# Side-chain replacements in a minibinder against a PKD domain-containing protein

Target, a PKD domain-containing protein from Actinomycetes (possibly one domain of it): MTREDFASMPVMPLVASAGPPEGWLPAHMVNVLYAESEPQTMDMTLLDTPVQVRATPVLYDWDLGDGNTISTTDPGEPYPSEAVSSTYRYEGWYDVTLTTTFSGQFSVAGGPWQDIDGTIEVTSEPIPIYSKSLESRLVNPDVPVDEDEDPWVPERTAETEGRKDPDATHREV

Starting design, a 76-residue minibinder: GKLKWWFYIRTPYGYHPLRIPEDDLNISSDEILDVEQKVKDYDGNEVTLKVKVKRLSKRKVRIYLEQNDKYFEFDI

The binder's first strand pairs with the target strand running from Arg137 to Val139. Nearby, binder Tyr8 and Tyr15 meet a largely nonpolar target surface that includes Trp24, Pro26, Met29 and Leu134. Binder Arg10, Asn68 and Lys70 face a target loop carrying Tyr79, Pro80 and Glu82.

All structures and binding effects described here are computed and await experimental testing. Each variant is made from, and compared with, the running best, initially the starting design.

## 1. Y8V + R10W

Y8V + R10W is expected to hurt binding. Binder Val8 keeps target Leu134 and adds a backbone hydrogen bond to Ser136, but no longer reaches Trp24 or Trp152. Binder Trp10 spreads from target Tyr79 onto Val30, Val32 and Glu82. The added packing apparently does not repay the loss of the ring, the arginine or both.

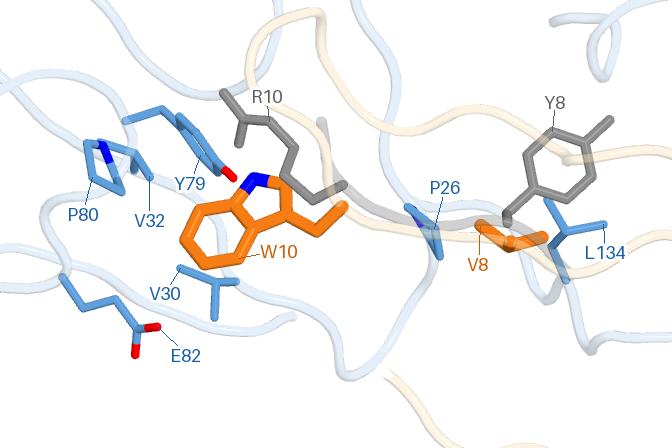
Y8V + R10W near target Val30, Val32, Tyr79 and Leu134, with old side chains gray, new ones orange and target residues blue. Only one of the repeated predictions is pictured each time, with dashes for its possible hydrogen bonds; the description keeps to bonds found in a majority of the models.

## 2. Y15W

Y15W ranks far lower than the starting design. Binder Tyr15 nestles among target Pro20, Trp24, Leu25, Pro26 and Met29 and hydrogen-bonds to the Val30 backbone. With tryptophan, the binder cannot be placed reliably. The larger indole, which lacks the hydroxyl, probably fits this niche poorly.

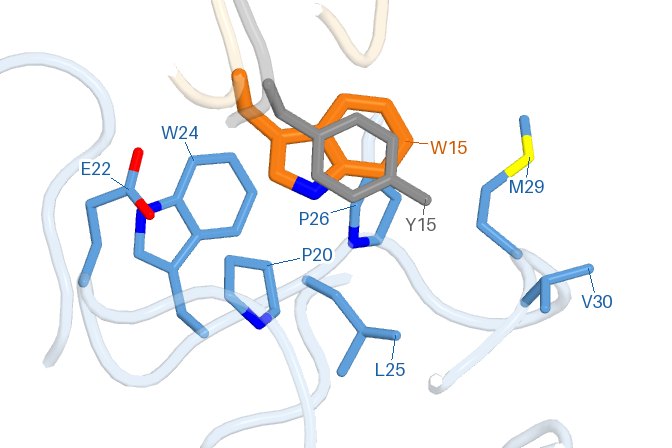
Y15W among target Pro20, Trp24, Leu25, Pro26, Met29 and Val30.

## 3. L3I + K70Y

L3I + K70Y is predicted to destabilize the complex severely. Binder Leu3 rests against target Leu138 and Asn140. Binder Lys70 lies along target Tyr79 and Pro80, hydrogen-bonds to the Pro80 backbone and forms a salt bridge with Glu82. The variant's binding geometry is uncertain. Losing the lysine's charge is a plausible cause, although the branching of Ile3 could also matter.

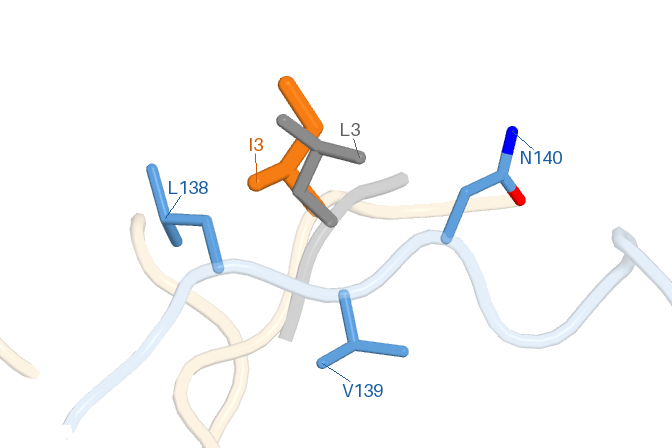
L3I beside target Leu138, Val139 and Asn140, with the variant overlaid on the earlier design's pose.

## 4. Y8W

Y8W is predicted to stabilize the complex greatly and becomes the running best. Like the tyrosine, binder Trp8 contacts target Leu134 and Trp152, but it gives up Trp24 and gains a backbone hydrogen bond to Ser136. Elsewhere, binder Trp6 reaches target Val145 and binder Pro12 meets target Tyr79, while binder Trp5, Phe7 and Asp75 lose contacts with target Ser136.

The Val8 variant makes a backbone bond to that serine too, so the benefit more likely comes from the broad indole covering nonpolar surface.

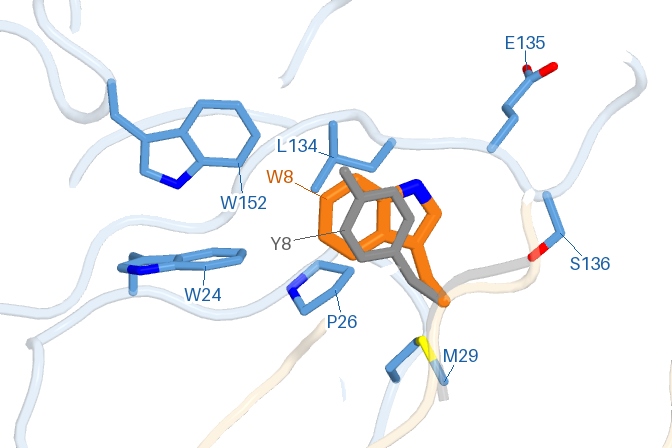
Y8W with target Trp24, Leu134, Ser136 and Trp152.

## 5. W8L + R10F

W8L + R10F ranks far below the running best. Binder Leu8 retains target Leu134 and picks up Pro26 and Glu135, but loses Trp152. Binder Phe10 trades target Pro20 for Val30 and Val32 and adds a backbone hydrogen bond to Tyr79. Removing the indole probably costs much, though the two effects cannot be separated.

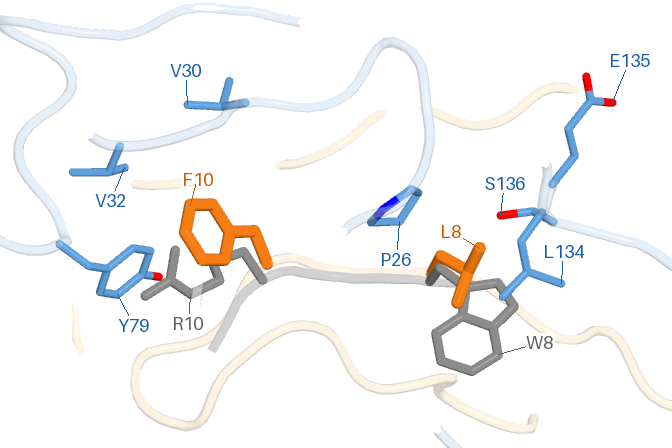
W8L + R10F near target Pro26, Val30, Val32, Tyr79 and Leu134.

## 6. P12M + K70V

Together, P12M + K70V are expected to hurt. Binder Met12 touches target Tyr79, as the proline does. The short binder Val70 only grazes target Tyr79 and Pro80, losing both the Pro80 hydrogen bond and the Glu82 salt bridge. That loss seems the likelier cause, despite new contacts from binder Arg10 and Asn68 to the same loop.

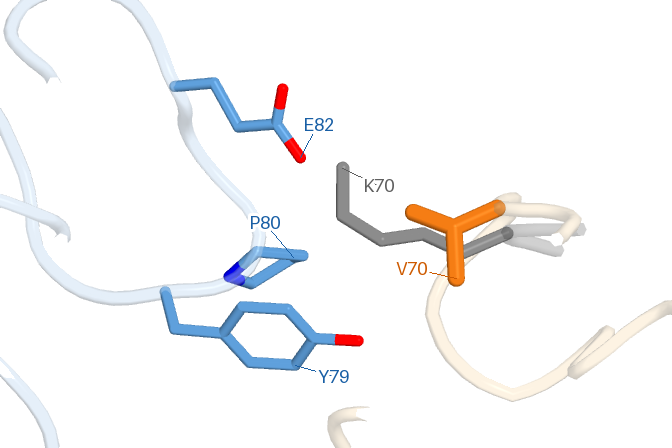
K70V facing target Tyr79, Pro80 and Glu82.

## 7. W6R

W6R is predicted to destabilize the complex. Binder Arg6 preserves the backbone pairing with target Arg137 and the Val139 contact. It exchanges packing against target Val145 and Glu147 for a salt bridge to Asp148 and a hydrogen bond to the Glu135 backbone, but brings its positive charge near Arg137. Binder Trp8 also shifts from target Trp152 to Pro151. Repulsion and lost packing may outweigh the polar gains here.

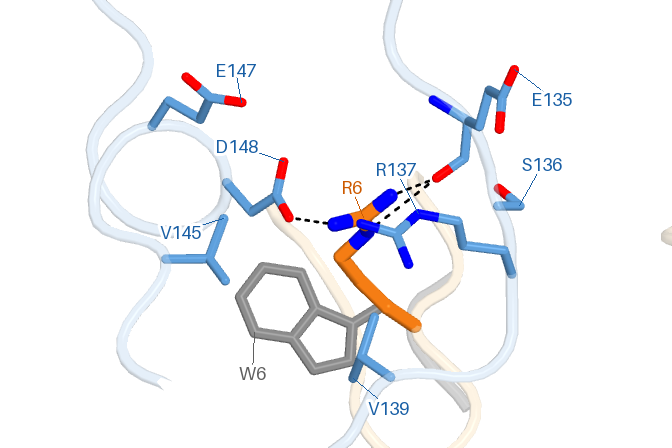
W6R with target Glu135, Arg137, Val139, Val145, Glu147 and Asp148.

## 8. N68T

N68T leaves the ranking about unchanged and is not carried forward. Binder Asn68 hydrogen-bonds to target Tyr79, whereas threonine only brushes Tyr79 and Pro80. Binder Arg10 gains a backbone hydrogen bond to target Tyr79, and binder Lys70 adds packing against target Glu82. The asparagine's bond thus appears dispensable or easily compensated.

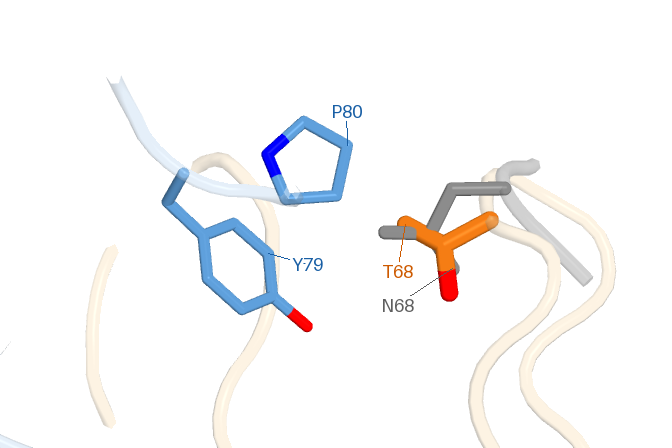
N68T beside target Tyr79 and Pro80.

## 9. K70F + F74A

K70F + F74A is expected to hurt binding badly. No dependable bound arrangement emerges, so only the old contacts offer clues. Phenylalanine cannot reproduce the polar bonds from binder Lys70 to target Pro80 and Glu82, and alanine removes the binder Phe74 ring that touches target Ser136. The resemblance to variant 3 casts suspicion on the aromatic at position 70.

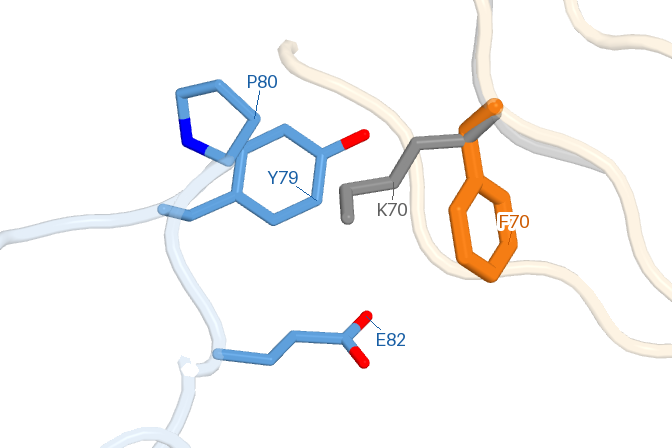
K70F near target Tyr79, Pro80 and Glu82, with the variant superimposed on the earlier design's pose.

## 10. W8M + Y15I

W8M + Y15I ranks much lower. Binder Met8 contacts target Trp24 and Leu134 but loses Trp152 and the Ser136 bond. Binder Ile15 stays in the tyrosine's niche and adds contacts with target Glu22, yet loses Met29 and the Val30 hydrogen bond. Extra packing along the paired strands does not rescue the variant, suggesting that nonpolar character alone cannot stand in for the two rings.

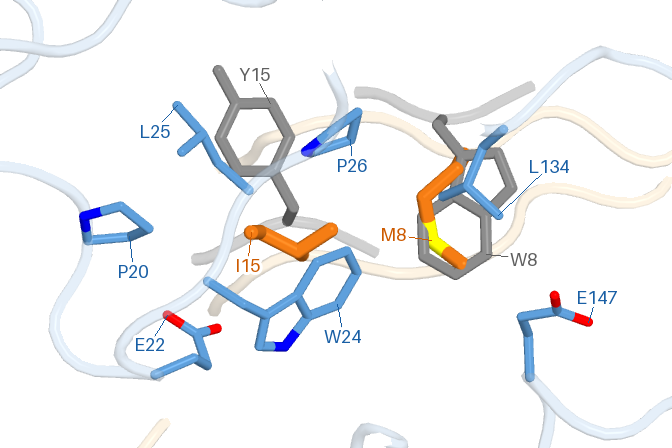
W8M + Y15I with target Pro20, Glu22, Trp24, Leu25, Pro26 and Leu134.

## 11. P12L + N68T

P12L + N68T is expected to help, and both replacements join Y8W in the running best. Binder Leu12 extends the proline's contact with target Tyr79 to Pro80, while binder Thr68 gives up the Tyr79 hydrogen bond and also settles against Pro80. Farther away, binder Trp8 regains target Trp24 but loses its Ser136 bond, binder Phe7 returns to that serine, and binder Tyr42 hydrogen-bonds to target Glu22.

Because N68T alone is neutral, the gain probably comes from leucine covering the target loop more fully, perhaps with the threonine's assistance.

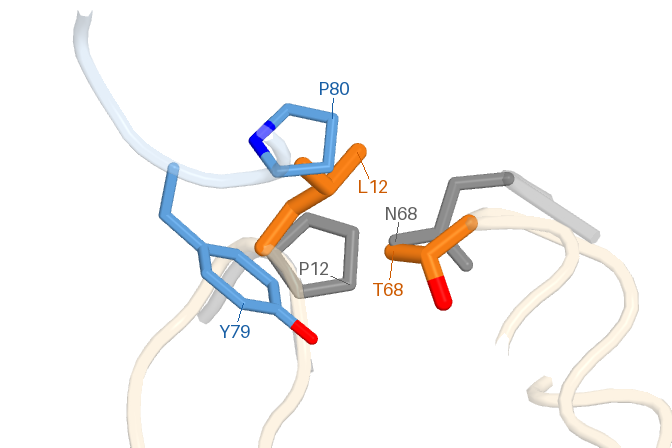
P12L + N68T around target Tyr79 and Pro80.

## 12. R10Q

R10Q is predicted to destabilize the complex. Binder Gln10 keeps target Tyr79 and adds a backbone hydrogen bond to it, but loses Pro20. The more distant changes at binder Phe7, Trp8 and Tyr42 in variant 11 all reverse. Arginine's reach or charge may help seat the binder between the two target loops.

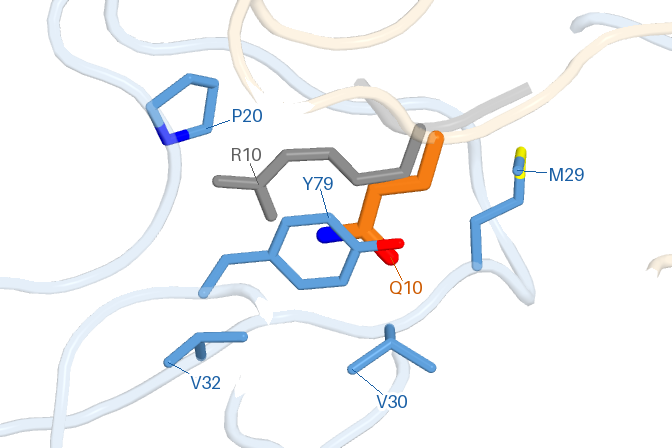
R10Q among target Pro20, Met29, Val30, Val32 and Tyr79.

## 13. F74Q

F74Q ranks about level with the running best, which is retained. In this design binder Phe74 only skims target Ser136, and glutamine makes similarly faint contact with target Met29 and Ser136. The ring seems too peripheral to contribute much.

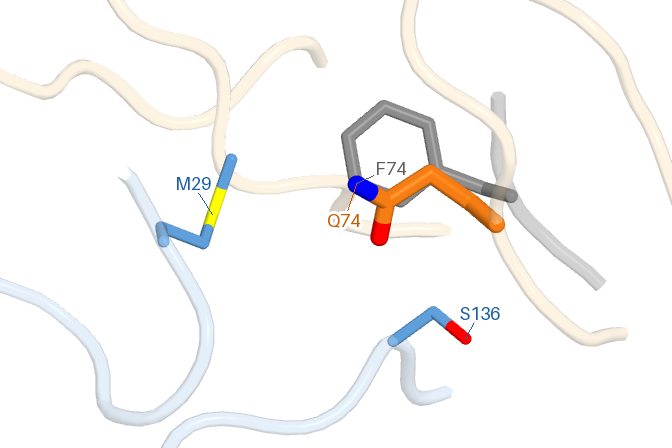
F74Q near target Met29 and Ser136.

## 14. F7S + L12T

F7S + L12T ranks lower. Binder Ser7 scarcely reaches target Ser136, and binder Thr12 loses most of the leucine's contact with target Tyr79 and Pro80. The bond from binder Tyr42 to target Glu22 also disappears. Both replacements shed nonpolar bulk, and either could account for the decline.

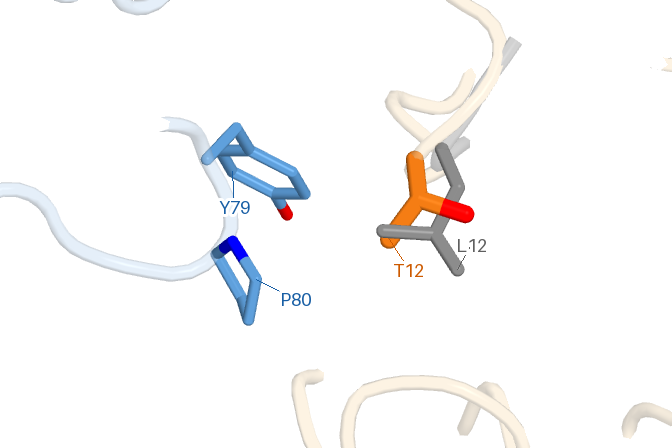
L12T beside target Tyr79 and Pro80.

## 15. W6R

W6R, now in the design carrying Leu12 and Thr68, is expected to make little difference and is not kept. Binder Arg6 again pairs with the target strand, bonds to the Glu135 backbone and lies near the like-charged Arg137. This time it also packs against that arginine, and its salt bridge goes to target Glu147. Binder Phe74 gains target Met29. The trade appears to depend on the surrounding design, though the contacts do not clearly explain the difference from variant 7.

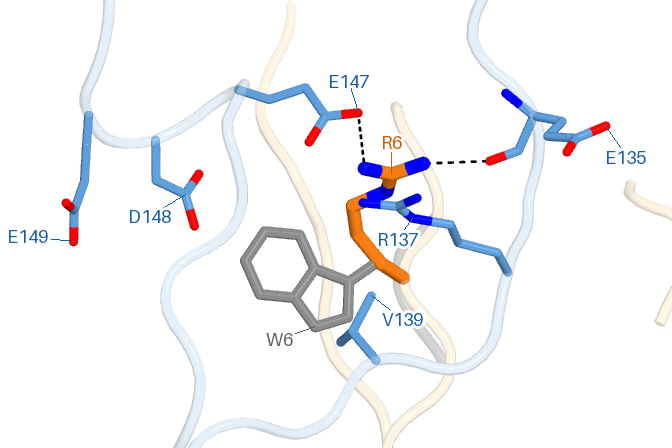
W6R with target Glu135, Arg137, Val139, Glu147 and Asp148.

## 16. R19Y

With R19Y, the predicted stability of the complex is essentially unchanged, and the running best stands. Neither side chain at this position on the binder's second strand makes lasting contact with the target. A new contact between binder Trp6 and target Arg137 brings no evident benefit.

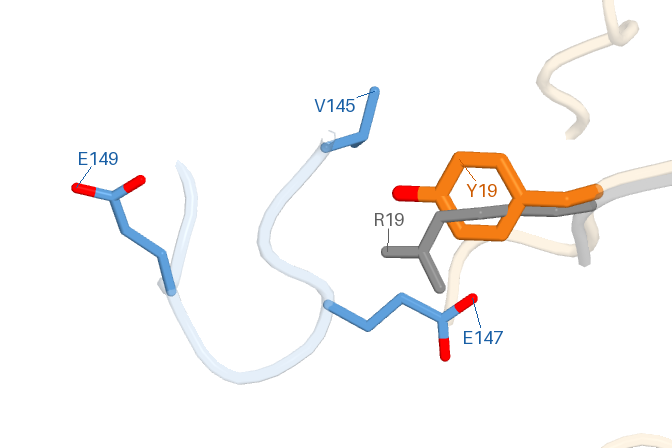
R19Y shown with target Val145, Glu147 and Glu149.

## 17. E22D

E22D ranks about the same and is not adopted. This binder loop residue leans on target Leu138 as either glutamate or aspartate. Both charge and contact survive the shortening, which probably explains the tolerance.

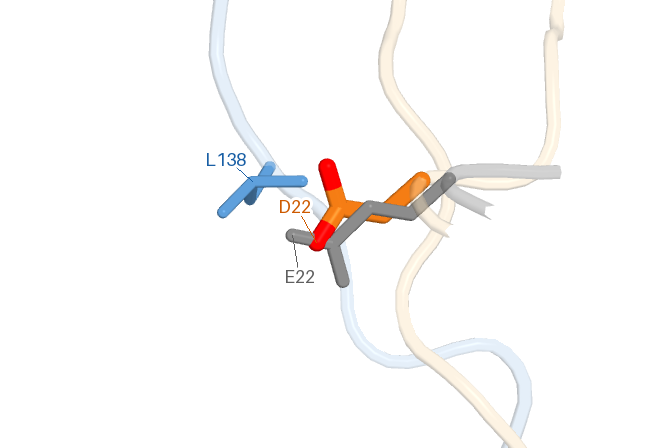
E22D next to target Leu138.

## The final design and what the target favors

The overall best is variant 11, which carries Y8W + P12L + N68T, ranks far higher than the start and has a confidently predicted interface.

Final sequence: GKLKWWFWIRTLYGYHPLRIPEDDLNISSDEILDVEQKVKDYDGNEVTLKVKVKRLSKRKVRIYLEQTDKYFEFDI

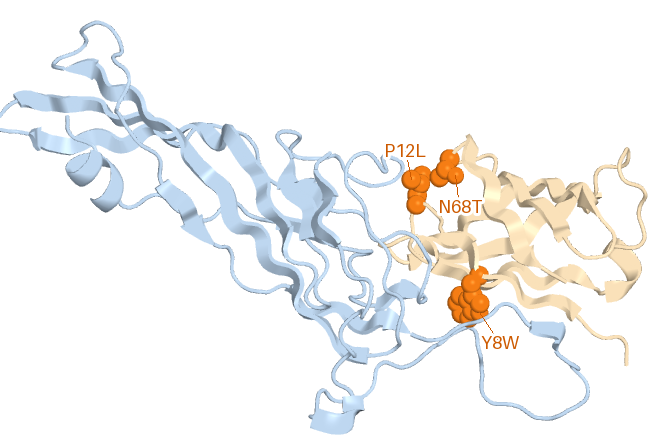
The final complex, with the target pale blue, the binder pale orange and side chains that differ from the start as orange spheres.

The predictions favor a binder whose first strand pairs, through the backbones of Lys4 and Trp6, with target Val139 and Arg137, and which sets particular aromatic rings on the adjacent nonpolar surface. The clearest preferences are tryptophan at binder position 8, against target Trp24 and Leu134, and tyrosine at position 15, where it fills a niche and bonds to the target Val30 backbone. Size alone is no guide, since the same tyrosine-to-tryptophan replacement is expected to help greatly at 8 and hurt greatly at 15.

Around target Tyr79, Pro80 and Glu82, the predictions favor arginine at binder position 10, leucine at 12 alongside threonine at 68, and lysine at 70 for its salt bridge and hydrogen bond. Every variant lacking that lysine ranks lower, although each carries a second replacement.

They argue against smaller side chains at binder position 8, replacing Tyr15, removing the positive charge at 10 or 70, and making 7 and 12 small and polar together. Arginine at 6 is at best neutral relative to tryptophan. Binder positions 19, 22 and 74 tolerate the replacements tried, with no predicted gain.